A phenylalanine in a surface loop marks the site addressed here on ribonuclease VapC from Actinomycetes, beside helices bearing leucines and charged side chains. The binder is a 114-residue nanobody. All structures and binding outcomes described here come from computation, and none has been measured.

Target sequence: MIVVDTSAMVTALRFFGSSGDKIREILSQLKDLAAPSHQAVEIIQAFRSLDRGGTLAADTAHQAIEDYIRLGVRLVDPDIKLVSRVWELRHNLTAYDALFVALAERLDCEFLTGDAKIARSGVARCPVITVETDF

Starting nanobody: QVQLVETGGGLVQPGGSLRLSCTASGFRFMLLRMTWYRQAPGKQRELVAVIEPFGALKNYTDSVRGRFTISRDNTKNMVYLQMNSLKPEDTAVYYCNVNKKESWGQGTQVTVSS

Predicted complex (target, then binder):
């Protein structure tokens, strides 16, 4: 089980350099992937932006979104306990980042992130794996 | 732990065709770059073909380009190598592998001989 943030997931889906290879290797050895339910929309938005910005062709971006769905990421809706933990973290993390951290804490698993600031904040009660990405 | 099983090798005449299969287990298949290698007797193992994660891109060594086709079925955890217009120099044990891992299957023997 691992919680994966959106930047790491985008990198795993269509970036084939060393960061993407490292992330994919980590994910490939795990039975279950999890994220807050809003990640599905963030993935769609990220690939829309990559298409509009000229980084990916439209067909490639659309296929990446389909591949995300096929990965079978367990999407978790926020509840009172998750929201309470996100609120506790409000002085150190955005609500978006805090929800990923809170979910990993609840699931008692690692959090894989493309953002080094999460580990540097020192506030996560779960192990944080950082693989810096361009996003 | 990754496990790889190659099948589909055999004896074939020059100009013939074979289709190799690789069944992969012990990892999330669609996330990994898959490769075919071959090793002739007394030679080093050499790369033959690469298919990127999800099937996004394919590449081939020059000696097989236009004759061999790599493909993958992410729902069945399978990689294929369609080999057409086979030549005696294609004679080797063929291996599939993932992300340059040191774990190898037994391979499948391809022999092209008149």

Numbering runs sequentially along each chain, without an antibody scheme. Each round alters the nanobody and compares it with the incumbent, the best design so far.

At the start, nanobody Arg28 in CDR1 rests against target Ser28 and Leu33, makes a backbone-to-backbone hydrogen bond with that serine, and bonds to the backbone of target Leu30, Lys31 and Leu71. Nanobody Arg33 and Lys101 (CDR3) form salt bridges with target Asp21 and Glu25, respectively. In CDR2, Pro53 and Ala56 lie against the loop phenylalanine, target Phe16.

Round 1 tests p.Arg28Gly/p.Pro53Ala/p.Phe54Tyr, and predicted affinity is lower. Gly28 gives up the arginine's hydrogen bonds, and Ala53 only grazes target Phe16 and Arg24. Tyr54 keeps the phenylalanine's contacts with target Leu13 and Asp67, loses Leu71 and bonds to the Ala12 backbone. The three effects cannot be separated.

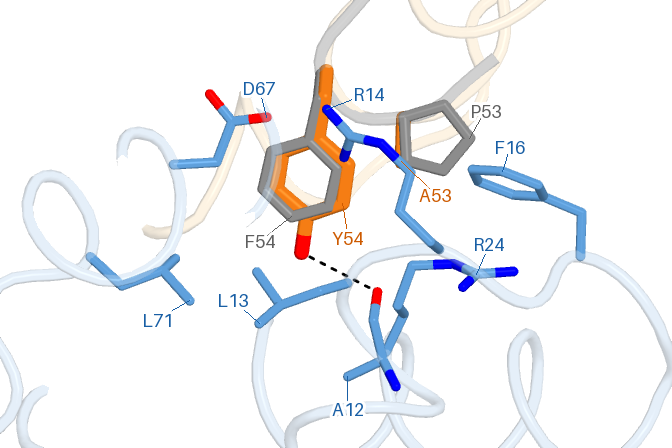
Changes p.Phe54Tyr and p.Pro53Ala near target Ala12, Leu13, Phe16 and Arg24, with old side chains gray, new ones orange and target residues blue. Only one of the repeated predictions is pictured each time, with dashes for its possible hydrogen bonds; the text counts only contacts that most of the models share.

In round 2, p.Phe27Asn/p.Phe54Ile is predicted to bind much worse. Position 27 in CDR1 is marginal before and after. Ile54 leaves target Asp67 and Leu71 for Arg14 and Phe16, and the pose shifts. A branched side chain may fill this spot less well than a ring.

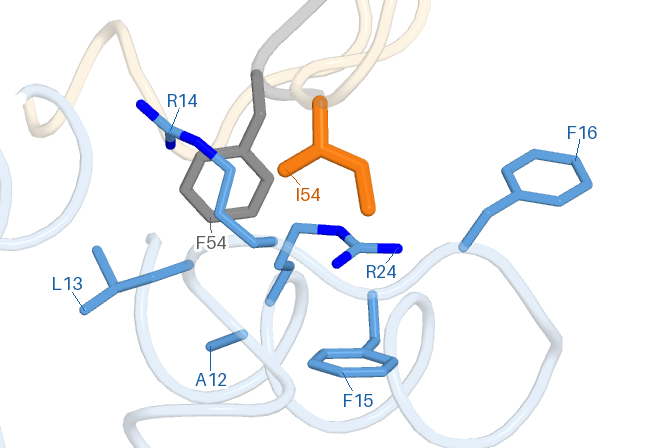
Change p.Phe54Ile near target Leu13, Arg14 and Phe16, with the old binder laid onto the new pose.

Round 3, p.Arg28Met/p.Arg33Trp, is predicted to be severely damaging. Met28 still lies against target Ser28 and Leu33 but makes no hydrogen bonds. Trp33 loses both the salt bridge to target Asp21 and the arginine's bond to the Phe16 backbone. Bulk appears not to replace these polar interactions.

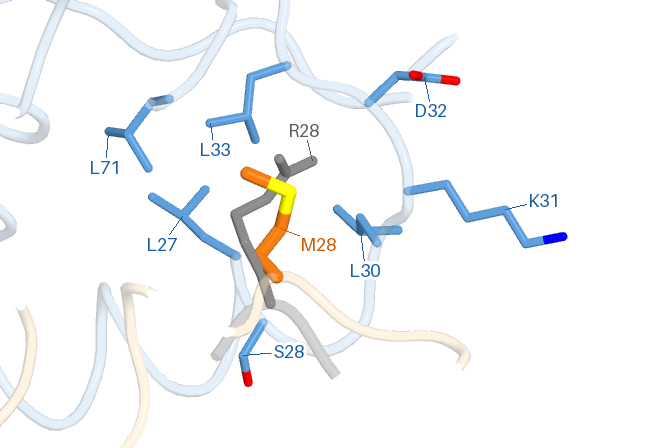
Change p.Arg28Met near target Ser28, Lys31 and Leu33.

With p.Leu31His/p.Lys101Asn in round 4, predicted affinity is far lower. No reliable pose emerges, so the new contacts are unknown. The changes remove a leucine nestled among target Arg24, Leu27, Ser28 and Leu71, along with the charge paired with Glu25, and either loss could matter.

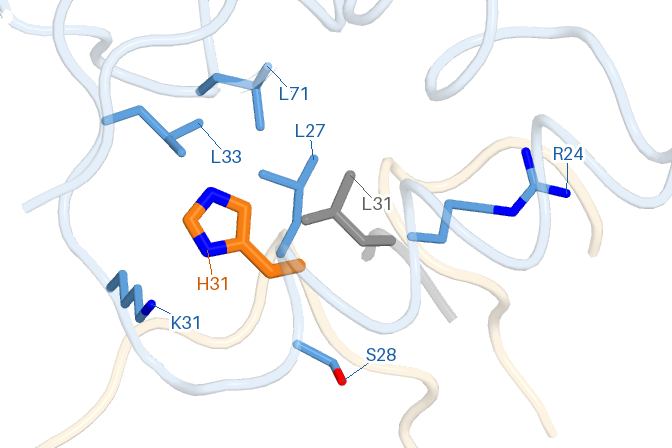
Change p.Leu31His near target Arg24, Leu27 and Leu71.

Round 5 introduces p.Arg28Tyr alone, which is predicted to bind worse. The ring lies against target Leu30, Lys31, Leu33 and Leu71, and the tyrosine bonds to the backbone of Lys31 and Leu33. However, the backbone pairing with target Ser28 disappears, suggesting that broader packing does not compensate for the arginine's bonding pattern.

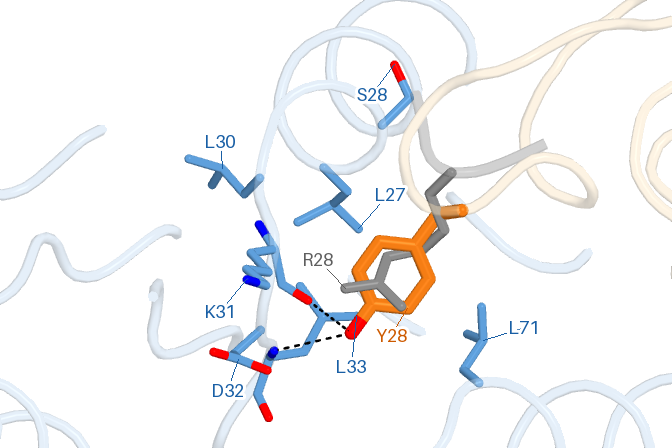
Change p.Arg28Tyr near target Leu30, Lys31, Leu33 and Leu71.

Round 6 combines p.Arg28Tyr/p.Leu32Met/p.Phe54Ser, and predicted affinity is lower. In a shifted pose, Tyr28 again lacks the pairing with target Ser28. Met32 in CDR1 reaches beyond that serine to target Arg24 and Leu27, while the small Ser54 trades the ring's contacts for one with target Arg14.

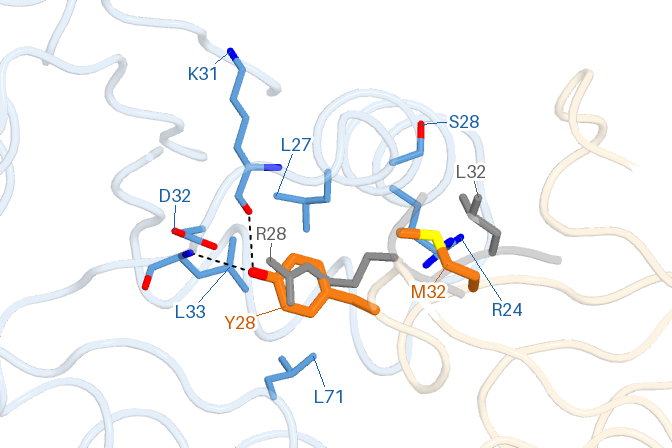
Changes p.Arg28Tyr and p.Leu32Met near target Arg24, Leu27, Ser28 and Leu33.

In round 7, p.Pro53Leu/p.Ala56Phe is predicted to be strongly damaging. Both changes enlarge residues that sit against target Phe16. Crowding is plausible, but the pose is too uncertain to confirm it.

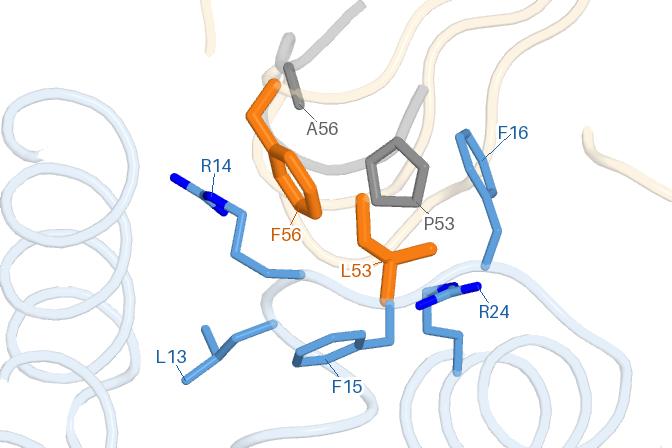
Changes p.Pro53Leu and p.Ala56Phe near target Phe16 and Arg24.

The round 8 variant, p.Arg28Tyr/p.Pro53Thr/p.Ala56Gln, is predicted to bind worse. Tyr28 bonds to the backbone of target Leu33, Thr53 only brushes target Phe16 and Arg24, and Gln56 stays against Phe16. The pose moves, and nanobody Arg33 loses its salt bridge, which may add to the cost of replacing Arg28.

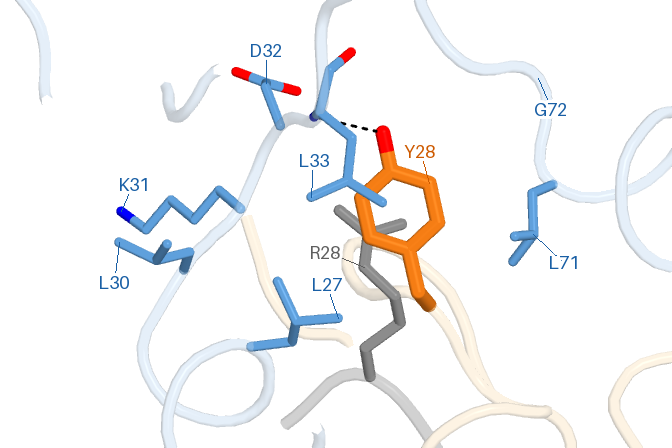
Change p.Arg28Tyr near target Asp32, Leu33 and Leu71.

Predicted affinity for round 9, p.Arg28Phe/p.Asn99His, is lower. Phe28 spreads over target residues 30 to 33 and Leu71 without hydrogen bonding, and His99 in CDR3 loses the asparagine's faint contact with target Glu25. Again, a ring seems a poor substitute for the guanidinium group.

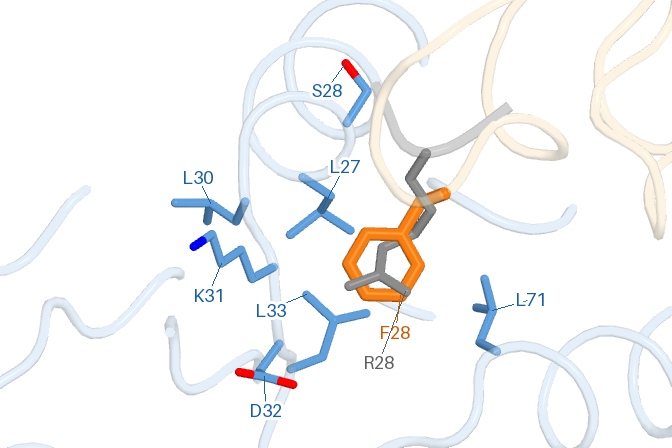
Change p.Arg28Phe near target Leu30, Lys31, Asp32 and Leu33.

Round 10 tests p.Met30Val/p.Leu57Arg, and predicted affinity is higher. In CDR1, Met30 lay against target Asp67, Arg70 and Leu71, whereas Val30 merely skims Leu71. In CDR2, Arg57 just reaches target Phe16, which the leucine did not. These sparse contacts do not explain the gain, and neither change can be credited alone. This design becomes the incumbent.

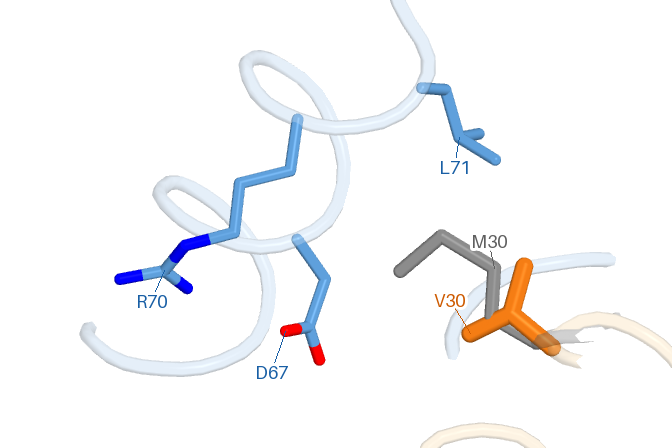
Change p.Met30Val near target Asp67, Arg70 and Leu71.

In round 11, p.Leu31Phe/p.Lys101Arg is predicted to be tolerated, with affinity about unchanged. Phe31 keeps the leucine's contacts and adds target Leu33, while Arg101 preserves the salt bridge to target Glu25. Both changes conserve the original chemistry, and the incumbent stays.

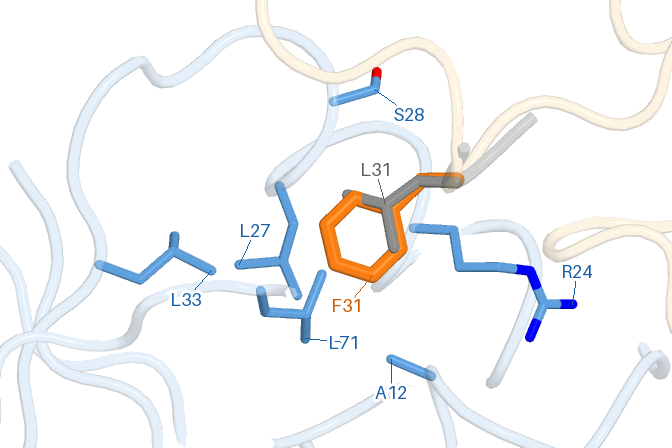
Change p.Leu31Phe near target Arg24, Leu27, Leu33 and Leu71.

Round 12 isolates p.Leu31Phe, which is predicted to bind about as well as the incumbent. The ring again extends to target Leu33, so this largely hydrophobic patch seems to accept either side chain. The change is not retained in this round.

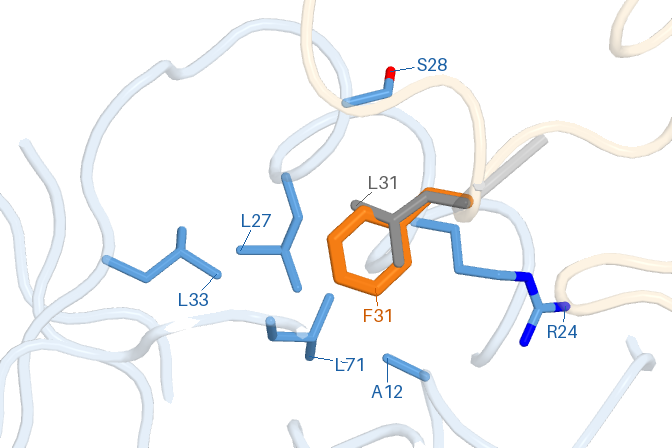
Change p.Leu31Phe near target Leu27, Ser28, Leu33 and Leu71.

Round 13, p.Phe27Val/p.Arg28Asn/p.Ala56Trp, is predicted to be damaging. Val27 settles against target Ser28. Asn28 keeps the backbone pairing with that serine but is apparently too short for the arginine's other hydrogen bonds. Trp56 adds a contact with target Arg24, while nanobody Arg33 loses its links to target Asp21 and Phe16.

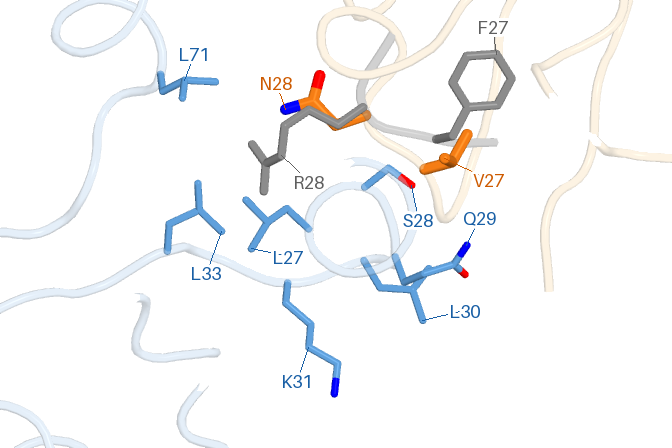
Changes p.Arg28Asn and p.Phe27Val near target Leu27, Ser28 and Lys31.

With p.Arg28Leu in round 14, predicted affinity is much lower. Leu28 touches only target Leu33, and the bonds to the backbone of target Leu27, Ser28 and Lys31 vanish. This single change supports the inference that the position needs a long hydrogen-bond donor.

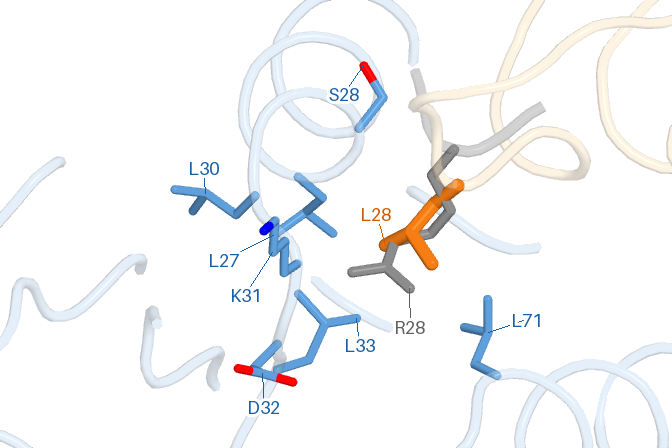
Change p.Arg28Leu near target Leu27, Ser28, Lys31 and Leu33.

In round 15, p.Leu31Phe/p.Ala56Gly/p.Lys100Gly is predicted to be advantageous. Phe31 meets the same target residues as the leucine, Gly56 withdraws from target Arg14 and Phe16, and position 100 in CDR3 has no stable contact either way. Since Phe31 alone made little difference, the glycines may help, perhaps by letting the loops adjust, but the contacts show no cause. All three changes carry forward.

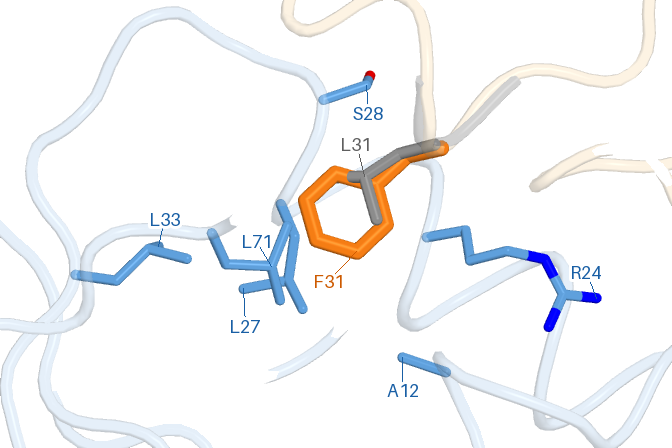
Change p.Leu31Phe near target Arg24, Leu27, Ser28 and Leu71.

Round 16 applies p.Pro53Ala, which is predicted to bind better. Ala53 touches target Phe16 and Arg24 more lightly than proline did, and nanobody Arg57 now rests against Phe16. Removing the rigid ring may let CDR2 settle around that residue. The same change was part of the poorer round 1 design, showing how a combination can conceal a useful change. This variant becomes the incumbent.

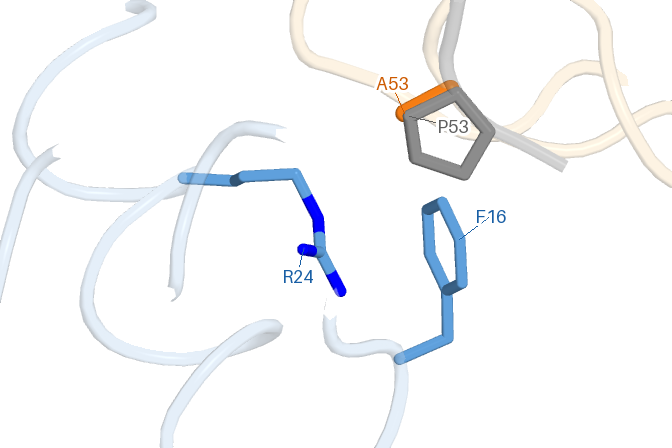
Change p.Pro53Ala near target Phe16 and Arg24.

Round 17, p.Arg33Tyr, is predicted to be highly damaging. Tyr33 finds no lasting contact, the salt bridge to target Asp21 is lost, and nanobody Arg57 leaves target Phe16. The arginine sits near the like-charged target Arg24, but its pairing with the aspartate appears to outweigh any repulsion.

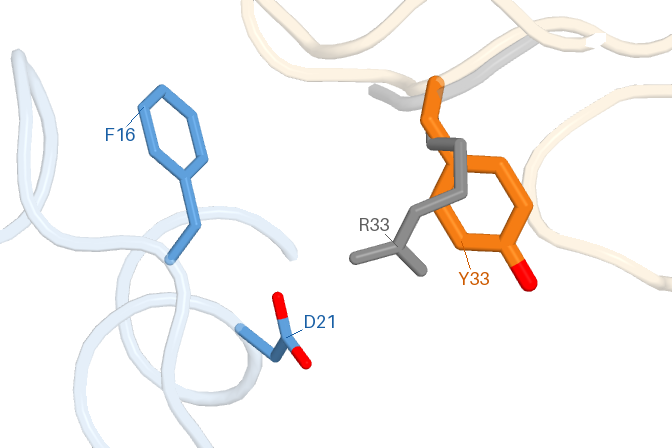
Change p.Arg33Tyr near target Phe16 and Asp21.

In round 18, p.Val30Ala gives lower predicted affinity. Ala30 loses the valine's light contact with target Leu71, and nanobody Arg57 loses its packing against target Phe16. The valine may help position CDR1, although so slight a contact explains little.

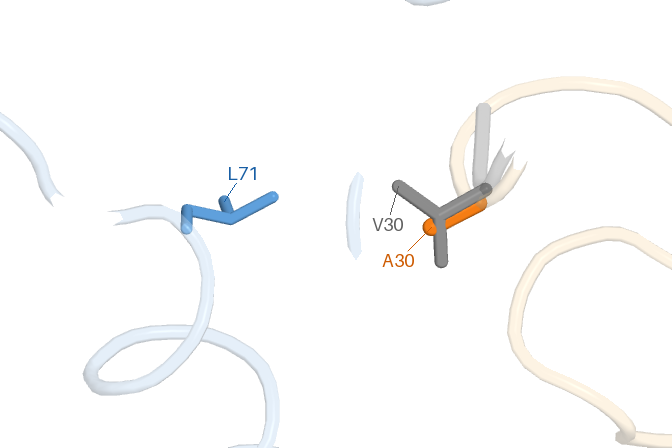
Change p.Val30Ala near target Leu71.

The best design overall is that of round 16, carrying p.Met30Val/p.Leu31Phe/p.Pro53Ala/p.Ala56Gly/p.Leu57Arg/p.Lys100Gly. It is predicted to bind far better than the starting nanobody, and its interface is modelled with confidence.

Final nanobody: QVQLVETGGGLVQPGGSLRLSCTASGFRFVFLRMTWYRQAPGKQRELVAVIEAFGGRKNYTDSVRGRFTISRDNTKNMVYLQMNSLKPEDTAVYYCNVNGKESWGQGTQVTVSS

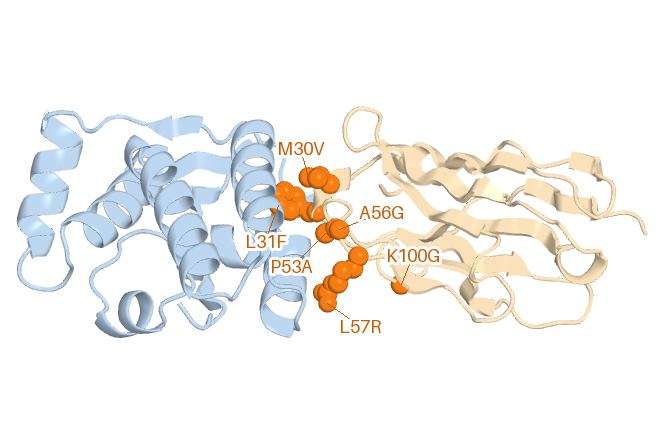
The whole final complex, with the target pale blue, the binder pale orange and side chains that differ from the start as orange spheres.

Against this target, the predictions favor polar anchors around a hydrophobic center. Nanobody position 28 suits arginine, which in the final model bonds to the backbone of target Ser28 and Leu71. Position 33 suits arginine opposite target Asp21, and position 101 a positive charge opposite target Glu25. Between them, position 31 accepts leucine or phenylalanine against target Leu27 and Leu71, with nanobody Leu32 on target Ser28. Phe54 covers target Leu13 and Asp67, although its replacements were tested only in combination.

The predictions also favor valine over alanine at position 30, and small residues at 53 and 56, with nanobody Glu52 and Arg57 lying against target Phe16. They disfavor aromatic or aliphatic replacements for Arg28, aromatic replacements for Arg33 and, less certainly, added bulk beside target Phe16.